Designing a nanobody against a Synechococcus DUF3368 protein

The target is a DUF3368 domain-containing protein from an unclassified Synechococcus, and the sequence used may be just one domain of it.

Target sequence: MPVMIDYDKLHGKLSMSKLLSIEPAPLRKLLKAGLRRGASPQELNVVIVDQFKWSPDSEEARRLLGHLKDIGWLVFEQERWKTHF

The binder is a 114-residue nanobody (VHH), numbered sequentially along its chain rather than by an antibody scheme.

Starting binder: QVQLVESGGGLVQVGGSLRLSCVVSGSIPSAYIMGWYRQAPGKRREMVADITSDGYTYYAGSVKGRFTISRDNAKKTSYLQMNNVKPEDTGVYYCRLYSRDTYWGQGTQVTVSS

Backbone model:
Amino acid sequence: MPVMIDYDKLHGKLSMSKLLSIEPAPLRKLLKAGLRRGASPQELNVVIVDQFKWSPDSEEARRLLGHLKDIGWLVFEQERWKTHF
Amino acid sequence: QVQLVESGGGLVQVGGSLRLSCVVSGSIPSAYIMGWYRQAPGKRREMVADITSDGYTYYAGSVKGRFTISRDNAKKTSYLQMNNVKPEDTGVYYCRLYSRDTYWGQGTQVTVSS
């Protein structure tokens, strides 16, 4: 089944409660990978391929990561992607 | 605190071109996505195109190859260039800004006539 993201719902302040209930499940996995020490670019790409079934270079992956970065939920710092509340 | 104002809507002939603009004002965040959506009578509002702060674009399949989204960050403006318009492109076009918050414009009517 292809992963479908409802981008209209991806806004506002992120919290642990929102993260644990966010749909779809691959998106929760992606945001969880950025917790604590965060995810290297390779680790994040593995999540994209394994959970979303997308190439990391696909339009879908670029749109999602760009969106999450622009709303401040995902931040690249110290060579790792980190999920920010 | 963030206001979006669309302009450029109007009547356009089938196969013609029209350029929509969205001017952003107020307390604008440092990173944001600009999007264009449309709503035809009796239909749900649908995404047309969006563009990230890094410049990556995404288009709905129905407009890919005909419409181009762009942004001028210095002018705080997003553009939707609509080429080779079809009757199904008729509707109210809204710009949207995504950041930690999301904001909508009031909409501008586009009517494609034969």
């Amino acid at each position: 089944m292809p992963v479908m993201i409802d981008y209209d719902k991806l806004h506002g302040k992120l919290s642990m409660s929102k993260l644990l209930s966010i749909e779809p499940a691959p998106l929760r996995k992606l945001l969880k990978a950025g917790l604590r020490r965060g995810a290297s670019p390779q680790e994040l790409n593995v999540v994209i391929v394994d959970q979303f079934k997308w190439s990391p270079d696909s339009e879908e992956a670029r749109r999602l990561l760009g969106h999450l970065k622009d709303i401040g939920w995902l931040v690249f710092e110290q060579e790792r992607w980190k999920t920010h509340f | 605190q963030v206001q979006l104002v669309e302009s450029g809507g109007g009547l356009v002939q089938v196969g013609g071109s029209l350029r929509l603009s969205c001017v952003v004002s107020g307390s604008i965040p440092s990173a944001y996505i600009m999007g264009w959506y449309r709503q035809a009578p009796g239909k749900r509002r649908e995404m047309v195109a969006d563009i990230t702060s890094d410049g990556y674009t995404y288009y709905a399949g129905s407009v890919k190859g005909r419409f181009t989204i762009s942004r001028d960050n210095a002018k705080k403006t997003s553009y939707l260039q609509m080429n080779n318009v079809k009757p199904e492109d008729t509707g109210v076009y809204y710009c949207r800004l995504y950041s930690r918050d999301t904001y909508w414009g009031q909409g501008t009517q586009v009517t494609v006539s034969s």

The target's site combines helical residues (Y7, D8, E59, R62, R63, G66, H67, K69, D70 and I71) with loop residues (L10 to L14, G72 and F85). Every structure and every shift in binding here is computed, not measured. The starting design has no reliably modelled pose. Each mutant is made from the best design so far and compared with it, and all changes are in the binder.

Problem. Does Y56T, in CDR2, weaken or strengthen the binder's predicted association with the target?

Solution. It strengthens it greatly. The model now places the binder with confidence, with T56 against the target's R62. Threonine may fit beside that long side chain where a tyrosine ring is too bulky, though there is no dependable earlier pose to compare. Y56T is carried forward.

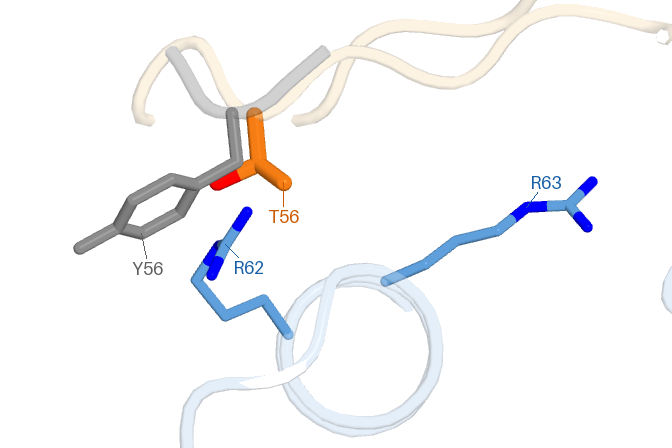
Y56T near the target's R62 and R63, with the old side chain gray, the new one orange and target residues blue. The close-ups each come from a single predicted structure, whose polar contacts are dashed; the text follows the consensus of the predictions, so the two can differ.

Problem. Does the CDR3 mutant S99G lose predicted affinity for the target?

Solution. Yes, a great deal is lost. S99 only grazes the target's H11, G12, D70 and I71, yet with glycine the binder has no trustworthy pose. Extra loop flexibility could be responsible, but such faint contacts do not explain the loss. Serine stays.

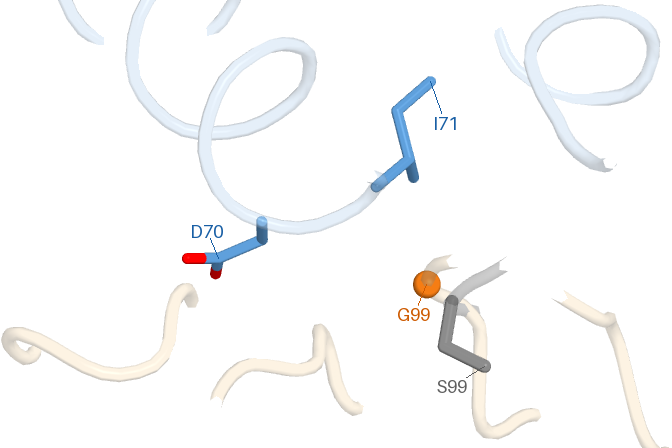
S99G with the target's D70 and I71.

Problem. Evaluate how I33V in CDR1 and Y98W in CDR3 together affect predicted binding.

Solution. The mutant probably outperforms the best design so far. V33 rests on the target's H67 and D70, as isoleucine does. Y98 merely brushes the target's Y7, D8, L10 and I71, whereas W98 lies against H67. The broader ring and the trimmed neighbor may fit better around that histidine, but neither can be credited alone. Both changes are kept.

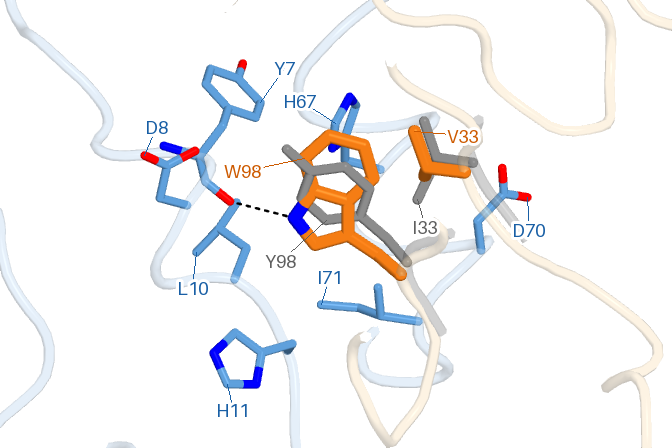
I33V and Y98W with the target's Y7, D8, L10, H11, H67, D70 and I71.

Problem. Can you tell whether S99G damages the modelled interface once V33 and W98 are present?

Solution. No damage is evident, and binding likely holds. In place of serine's faint contacts, G99 forms a backbone-to-backbone hydrogen bond with the target's G12, which needs no side chain. The cost of glycine seems to depend on its surroundings, and the improved design may hold its pose more firmly. With no gain, S99 remains.

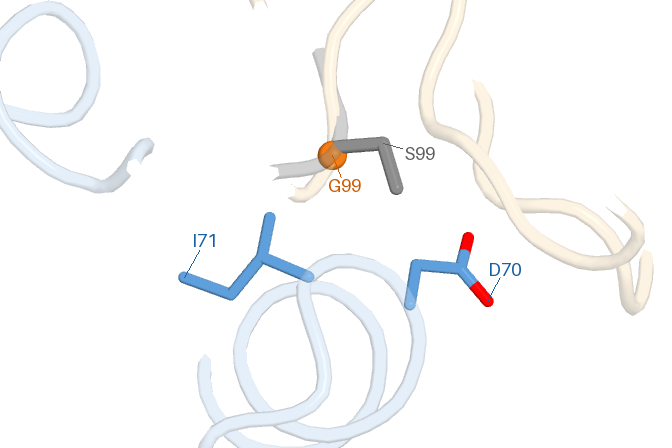
S99G in the V33 and W98 background, beside the target's D70 and I71.

Problem. What is the net effect on predicted binding of A31N in CDR1 together with S53Y in CDR2?

Solution. A large net loss, leaving no reliable pose. Both original residues meet the target's D70: A31 packs against it, and S53 hydrogen-bonds to it through both backbone and side chain. Larger residues could crowd the aspartate, and tyrosine cannot put its hydroxyl where serine does. Either change could be responsible, and neither is kept.

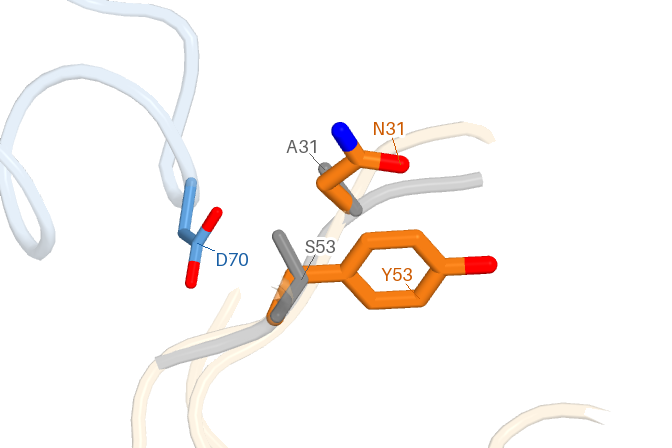
A31N and S53Y laid onto the earlier design's pose, with the target's D70.

Problem. Is W98L, in CDR3, expected to weaken or strengthen the association?

Solution. It does neither. Leucine gives up tryptophan's packing on the target's H67 and only skims Y7, L10 and I71. That ring contact therefore seems dispensable here, a reason not to credit the earlier paired gain to tryptophan alone. W98 stays.

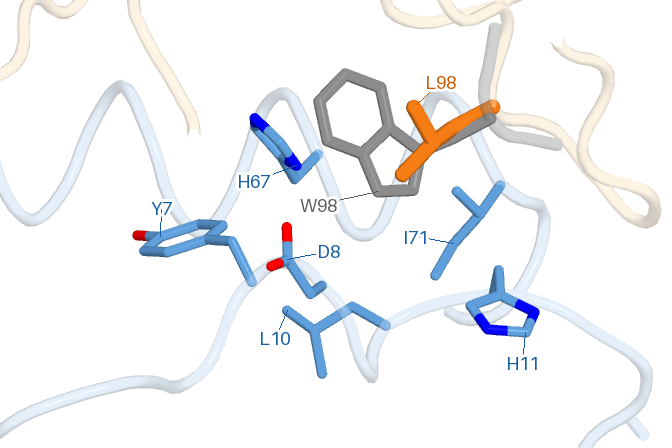
W98L with the target's Y7, D8, L10, H11, H67 and I71.

Problem. Does the mutant combining D54Q in CDR2 with S99F in CDR3 lose predicted affinity?

Solution. Yes, it loses heavily, and the model can no longer place it with confidence. D54 lies at the edge of contact with the target's K69, and glutamine removes a charge that complements lysine. S99 lightly touches the target's H11, G12, D70 and I71, where a phenyl ring may not fit. The two effects cannot be separated, and both changes are dropped.

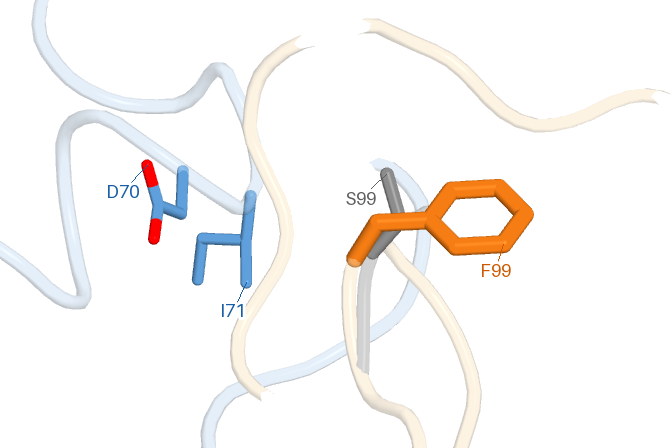
S99F laid onto the earlier design's pose, with the target's D70 and I71.

Problem. Evaluate how Y58R, in CDR2, affects predicted binding relative to the best design so far.

Solution. It probably underperforms by a wide margin. Y58 lies against the target's E59 and R63. Arginine instead packs on the target's Y7 and brings a positive charge close to R63. The binder's T52 gains contact with R63, but its D50 loses a hydrogen bond to the target's H67. Charge repulsion and lost ring packing plausibly both contribute. Tyrosine is retained.

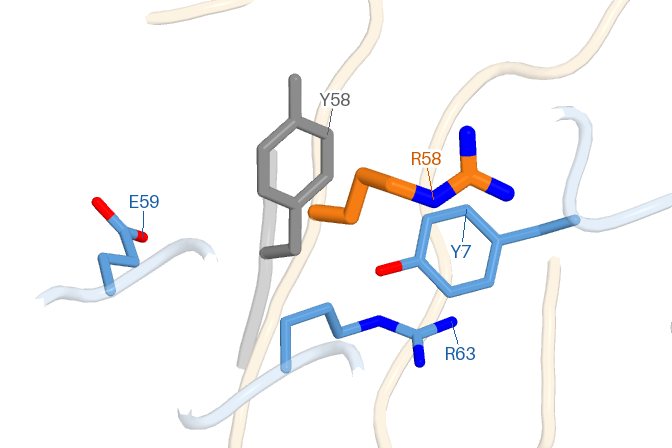
Y58R with the target's Y7, E59 and R63.

Problem. Can you tell whether V33Y, in CDR1, damages the modelled interface?

Solution. Yes, binding likely suffers badly. Tyrosine keeps valine's packing on the target's H67 and D70 and adds a hydrogen bond to R63, while the binder's W98 gains contact with I71. However, the binder's A31 comes off D70, and its D50 loses the bond to H67. The large ring appears to displace its neighbors at a cost the new contacts cannot repay. V33 stays.

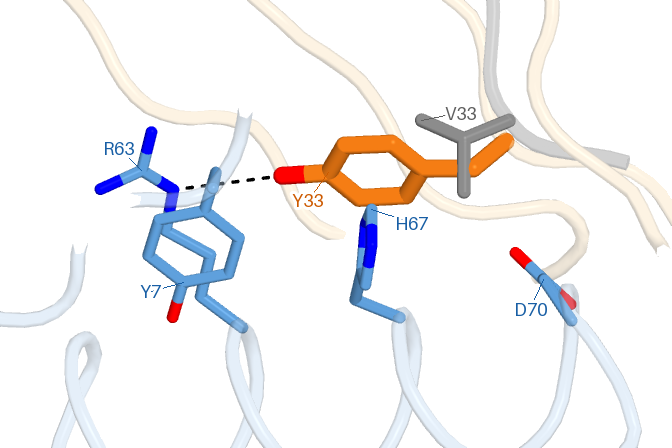
V33Y with the target's Y7, R63, H67 and D70.

Problem. What is the net effect on predicted binding when CDR3 takes the change R100P?

Solution. A large net loss, with no dependable pose. R100 pairs its backbone with that of the target's G12, and its side chain hydrogen-bonds to the backbone of G72 and F85. Proline has neither arginine's hydrogen-bond donors nor a backbone NH, and it restricts the loop's shape, so it may disrupt both kinds of contact. Arginine is kept.

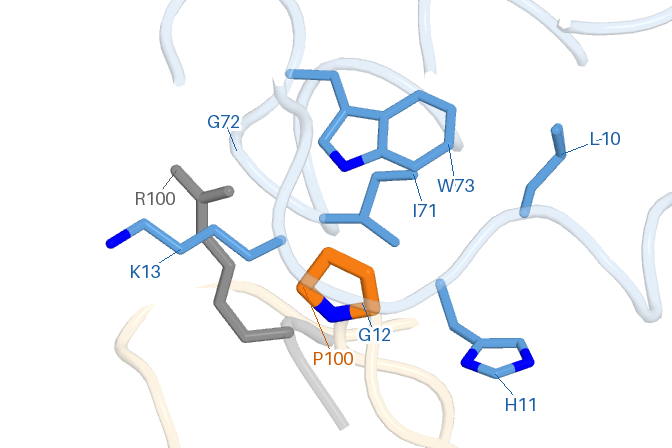
R100P laid onto the earlier design's pose, with the target's L10 to K13 and I71 to W73.

Problem. Does T102V, in CDR3, weaken or strengthen the predicted association?

Solution. It strengthens it. Both residues pack on the target's H11, but valine replaces a hydroxyl with a methyl group, which may suit the histidine ring better. The neighboring loop also seems to settle: the binder's S99 gains a backbone-to-backbone hydrogen bond with the target's G12, and R100 now lies against K13. T102V is carried forward.

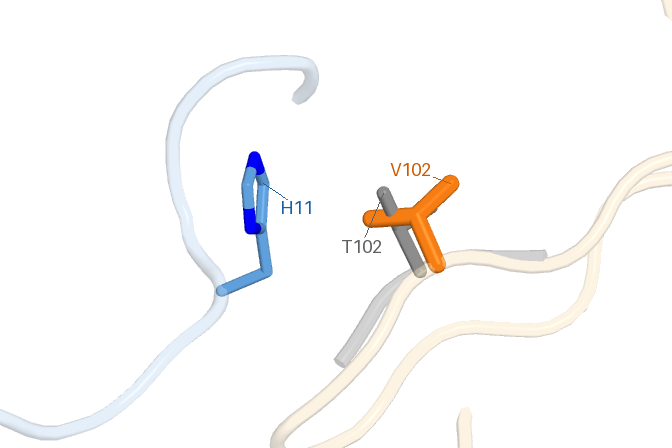
T102V with the target's H11.

Problem. Does the CDR3 mutant R100D lose predicted affinity?

Solution. Yes, the loss is large, and the pose becomes uncertain. In the best design so far, R100 bonds to the target's G12 through its backbone and packs along K13. Aspartate might seem a natural partner for that lysine, but it is short and its side chain cannot donate hydrogen bonds to backbone oxygens. Arginine's reach and donors may matter more than charge pairing with K13. R100 stays.

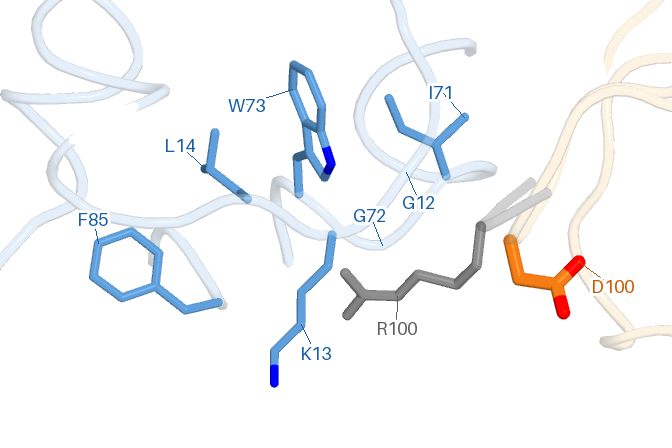
R100D laid onto the earlier design's pose, with the target's G12 to L14, I71 to W73 and F85.

Problem. Evaluate how S53A and D54Q, both in CDR2, affect predicted binding.

Solution. The mutant probably falls far below the best design so far, and it has no reliable pose. S53 hydrogen-bonds twice to the target's D70, and D54 by now forms a salt bridge with K69. Alanine removes the hydroxyl and glutamine the charge, so two adjacent polar anchors are probably compromised at once. Their separate shares are unknown, and neither change is kept.

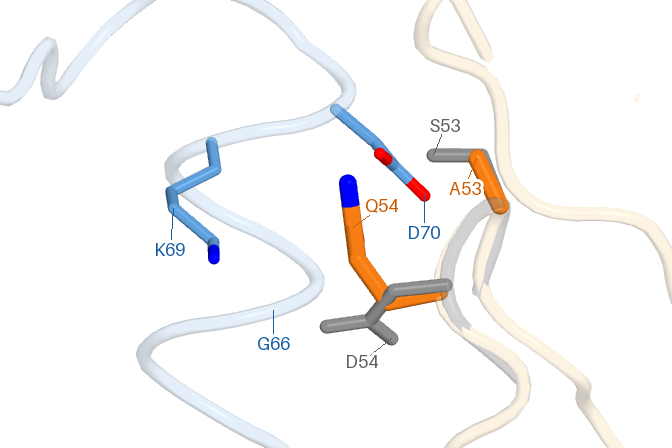
S53A and D54Q laid onto the earlier design's pose, with the target's G66, K69 and D70.

Problem. Can you tell whether Y32G in CDR1, combined with S99G in CDR3, damages the modelled interface?

Solution. Yes, binding likely suffers greatly. Position 32 hardly meets the target's D70 with either residue. S99 hydrogen-bonds to the backbones of the target's G12 and D70, whereas G99 makes only glancing contacts. The binder's A31 also leaves D70, and its R100 leaves K13. Two glycines may loosen both loops, but given the mixed results for S99G alone, the blame cannot be assigned. Both changes are dropped.

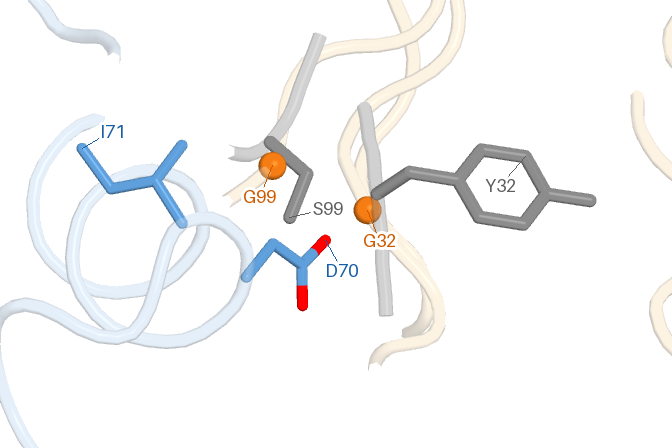
Y32G and S99G with the target's D70 and I71.

Problem. What is the net effect of R100W, in CDR3, on predicted binding?

Solution. A large net loss. The model finds no convincing pose to replace the one in which R100 meets the target's G12 and K13. Tryptophan is large but rigid and uncharged, so size alone seems insufficient. Taken with proline and aspartate, this suggests a need for arginine's long, flexible, positive side chain, which stays.

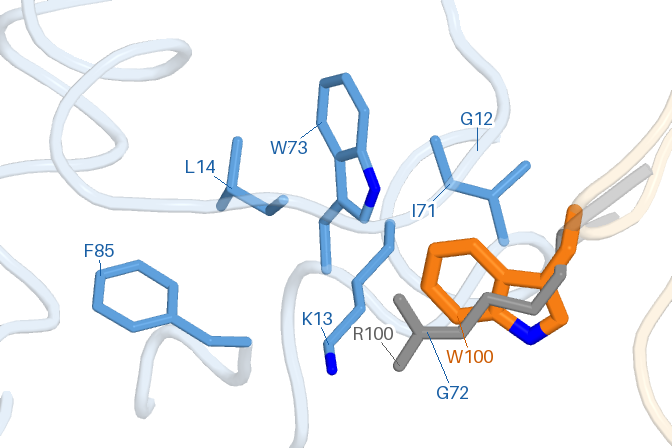
R100W laid onto the earlier design's pose, with the target's G12 to L14, I71 to W73 and F85.

Problem. Is Y32R, in CDR1, expected to weaken or strengthen the association?

Solution. It weakens it sharply. Arginine, like tyrosine, scarcely reaches the target's D70 and forms no salt bridge. The losses appear in CDR3, where W98 comes off the target's H11 and S99 loses its hydrogen bonds to G12 and D70. Y32 may support the neighboring loop rather than grip the target itself. It is retained.

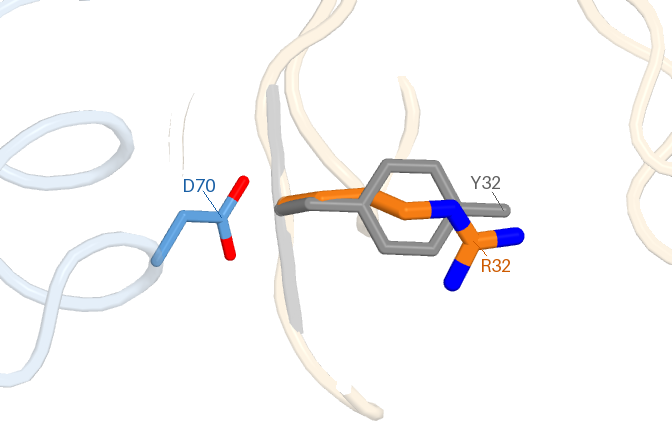
Y32R with the target's D70.

Problem. Does the CDR2 mutant Y58T lose predicted affinity?

Solution. Yes, affinity is lost. Threonine packs on the target's R63 and hydrogen-bonds to it, but gives up tyrosine's contact with E59. The binder's W98 also loses contact with the target's H11, and S99 its backbone bond to G12. As with arginine here, the result suggests that a ring spanning E59 and R63 is hard to replace. Y58 stays.

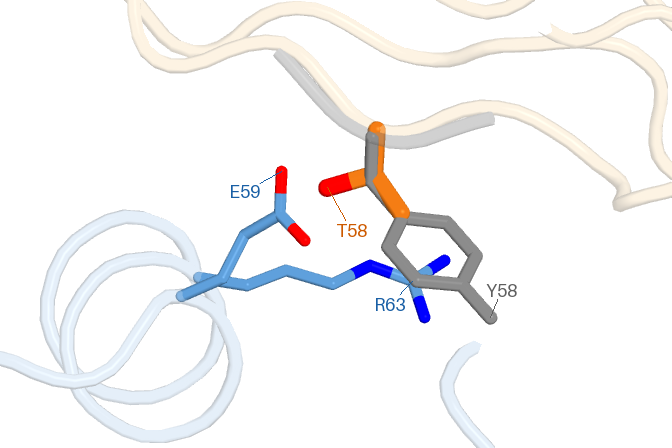
Y58T with the target's E59 and R63.

The best design overall carries I33V, Y56T, Y98W and T102V. It has a confidently modelled interface and is predicted to bind far better than the start.

Final binder: QVQLVESGGGLVQVGGSLRLSCVVSGSIPSAYVMGWYRQAPGKRREMVADITSDGTTYYAGSVKGRFTISRDNAKKTSYLQMNNVKPEDTGVYYCRLWSRDVYWGQGTQVTVSS

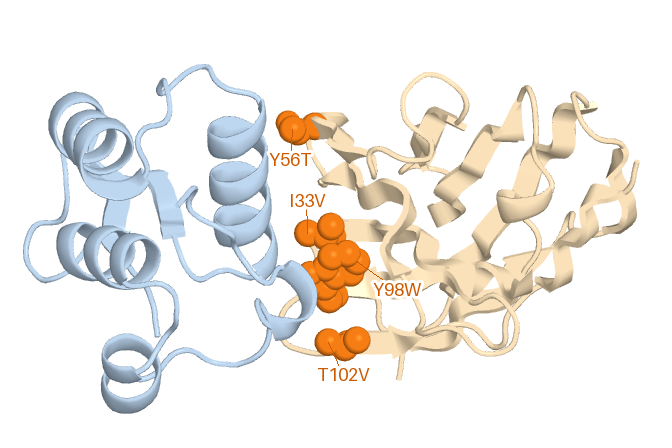
The whole final complex, with the target pale blue, the binder pale orange and side chains that differ from the start as orange spheres.

Along the target's helical face, the predictions favor compact binder residues: threonine at 56 against R62, valine at 33 against H67 and D70, and an aromatic exception, tyrosine at 58, across E59 and R63. The binder's A31 and S53 meet the target's D70, and its D54 pairs with K69, though these three are tested only in double mutants. Other modelled contacts go untested: the binder's D50 with R63 and H67, T52 with G66, and Y37 and R96 with D8.

At the target's H11 to K13 loop, the predictions favor serine at binder position 99 and arginine at 100, both bonded to the G12 backbone, and nonpolar valine at 102 against H11. Position 98 accepts tryptophan or leucine in the background tested, and tyrosine at 32 appears to support CDR3. They argue against a bulky ring at 33, positive charge at 58 near the target's R63, replacing Y32 or R100, and stripping the polar groups from 53 and 54 together. Glycine at 99 is risky, and an added hydrogen bond is no assurance of better predicted binding when neighboring contacts are lost.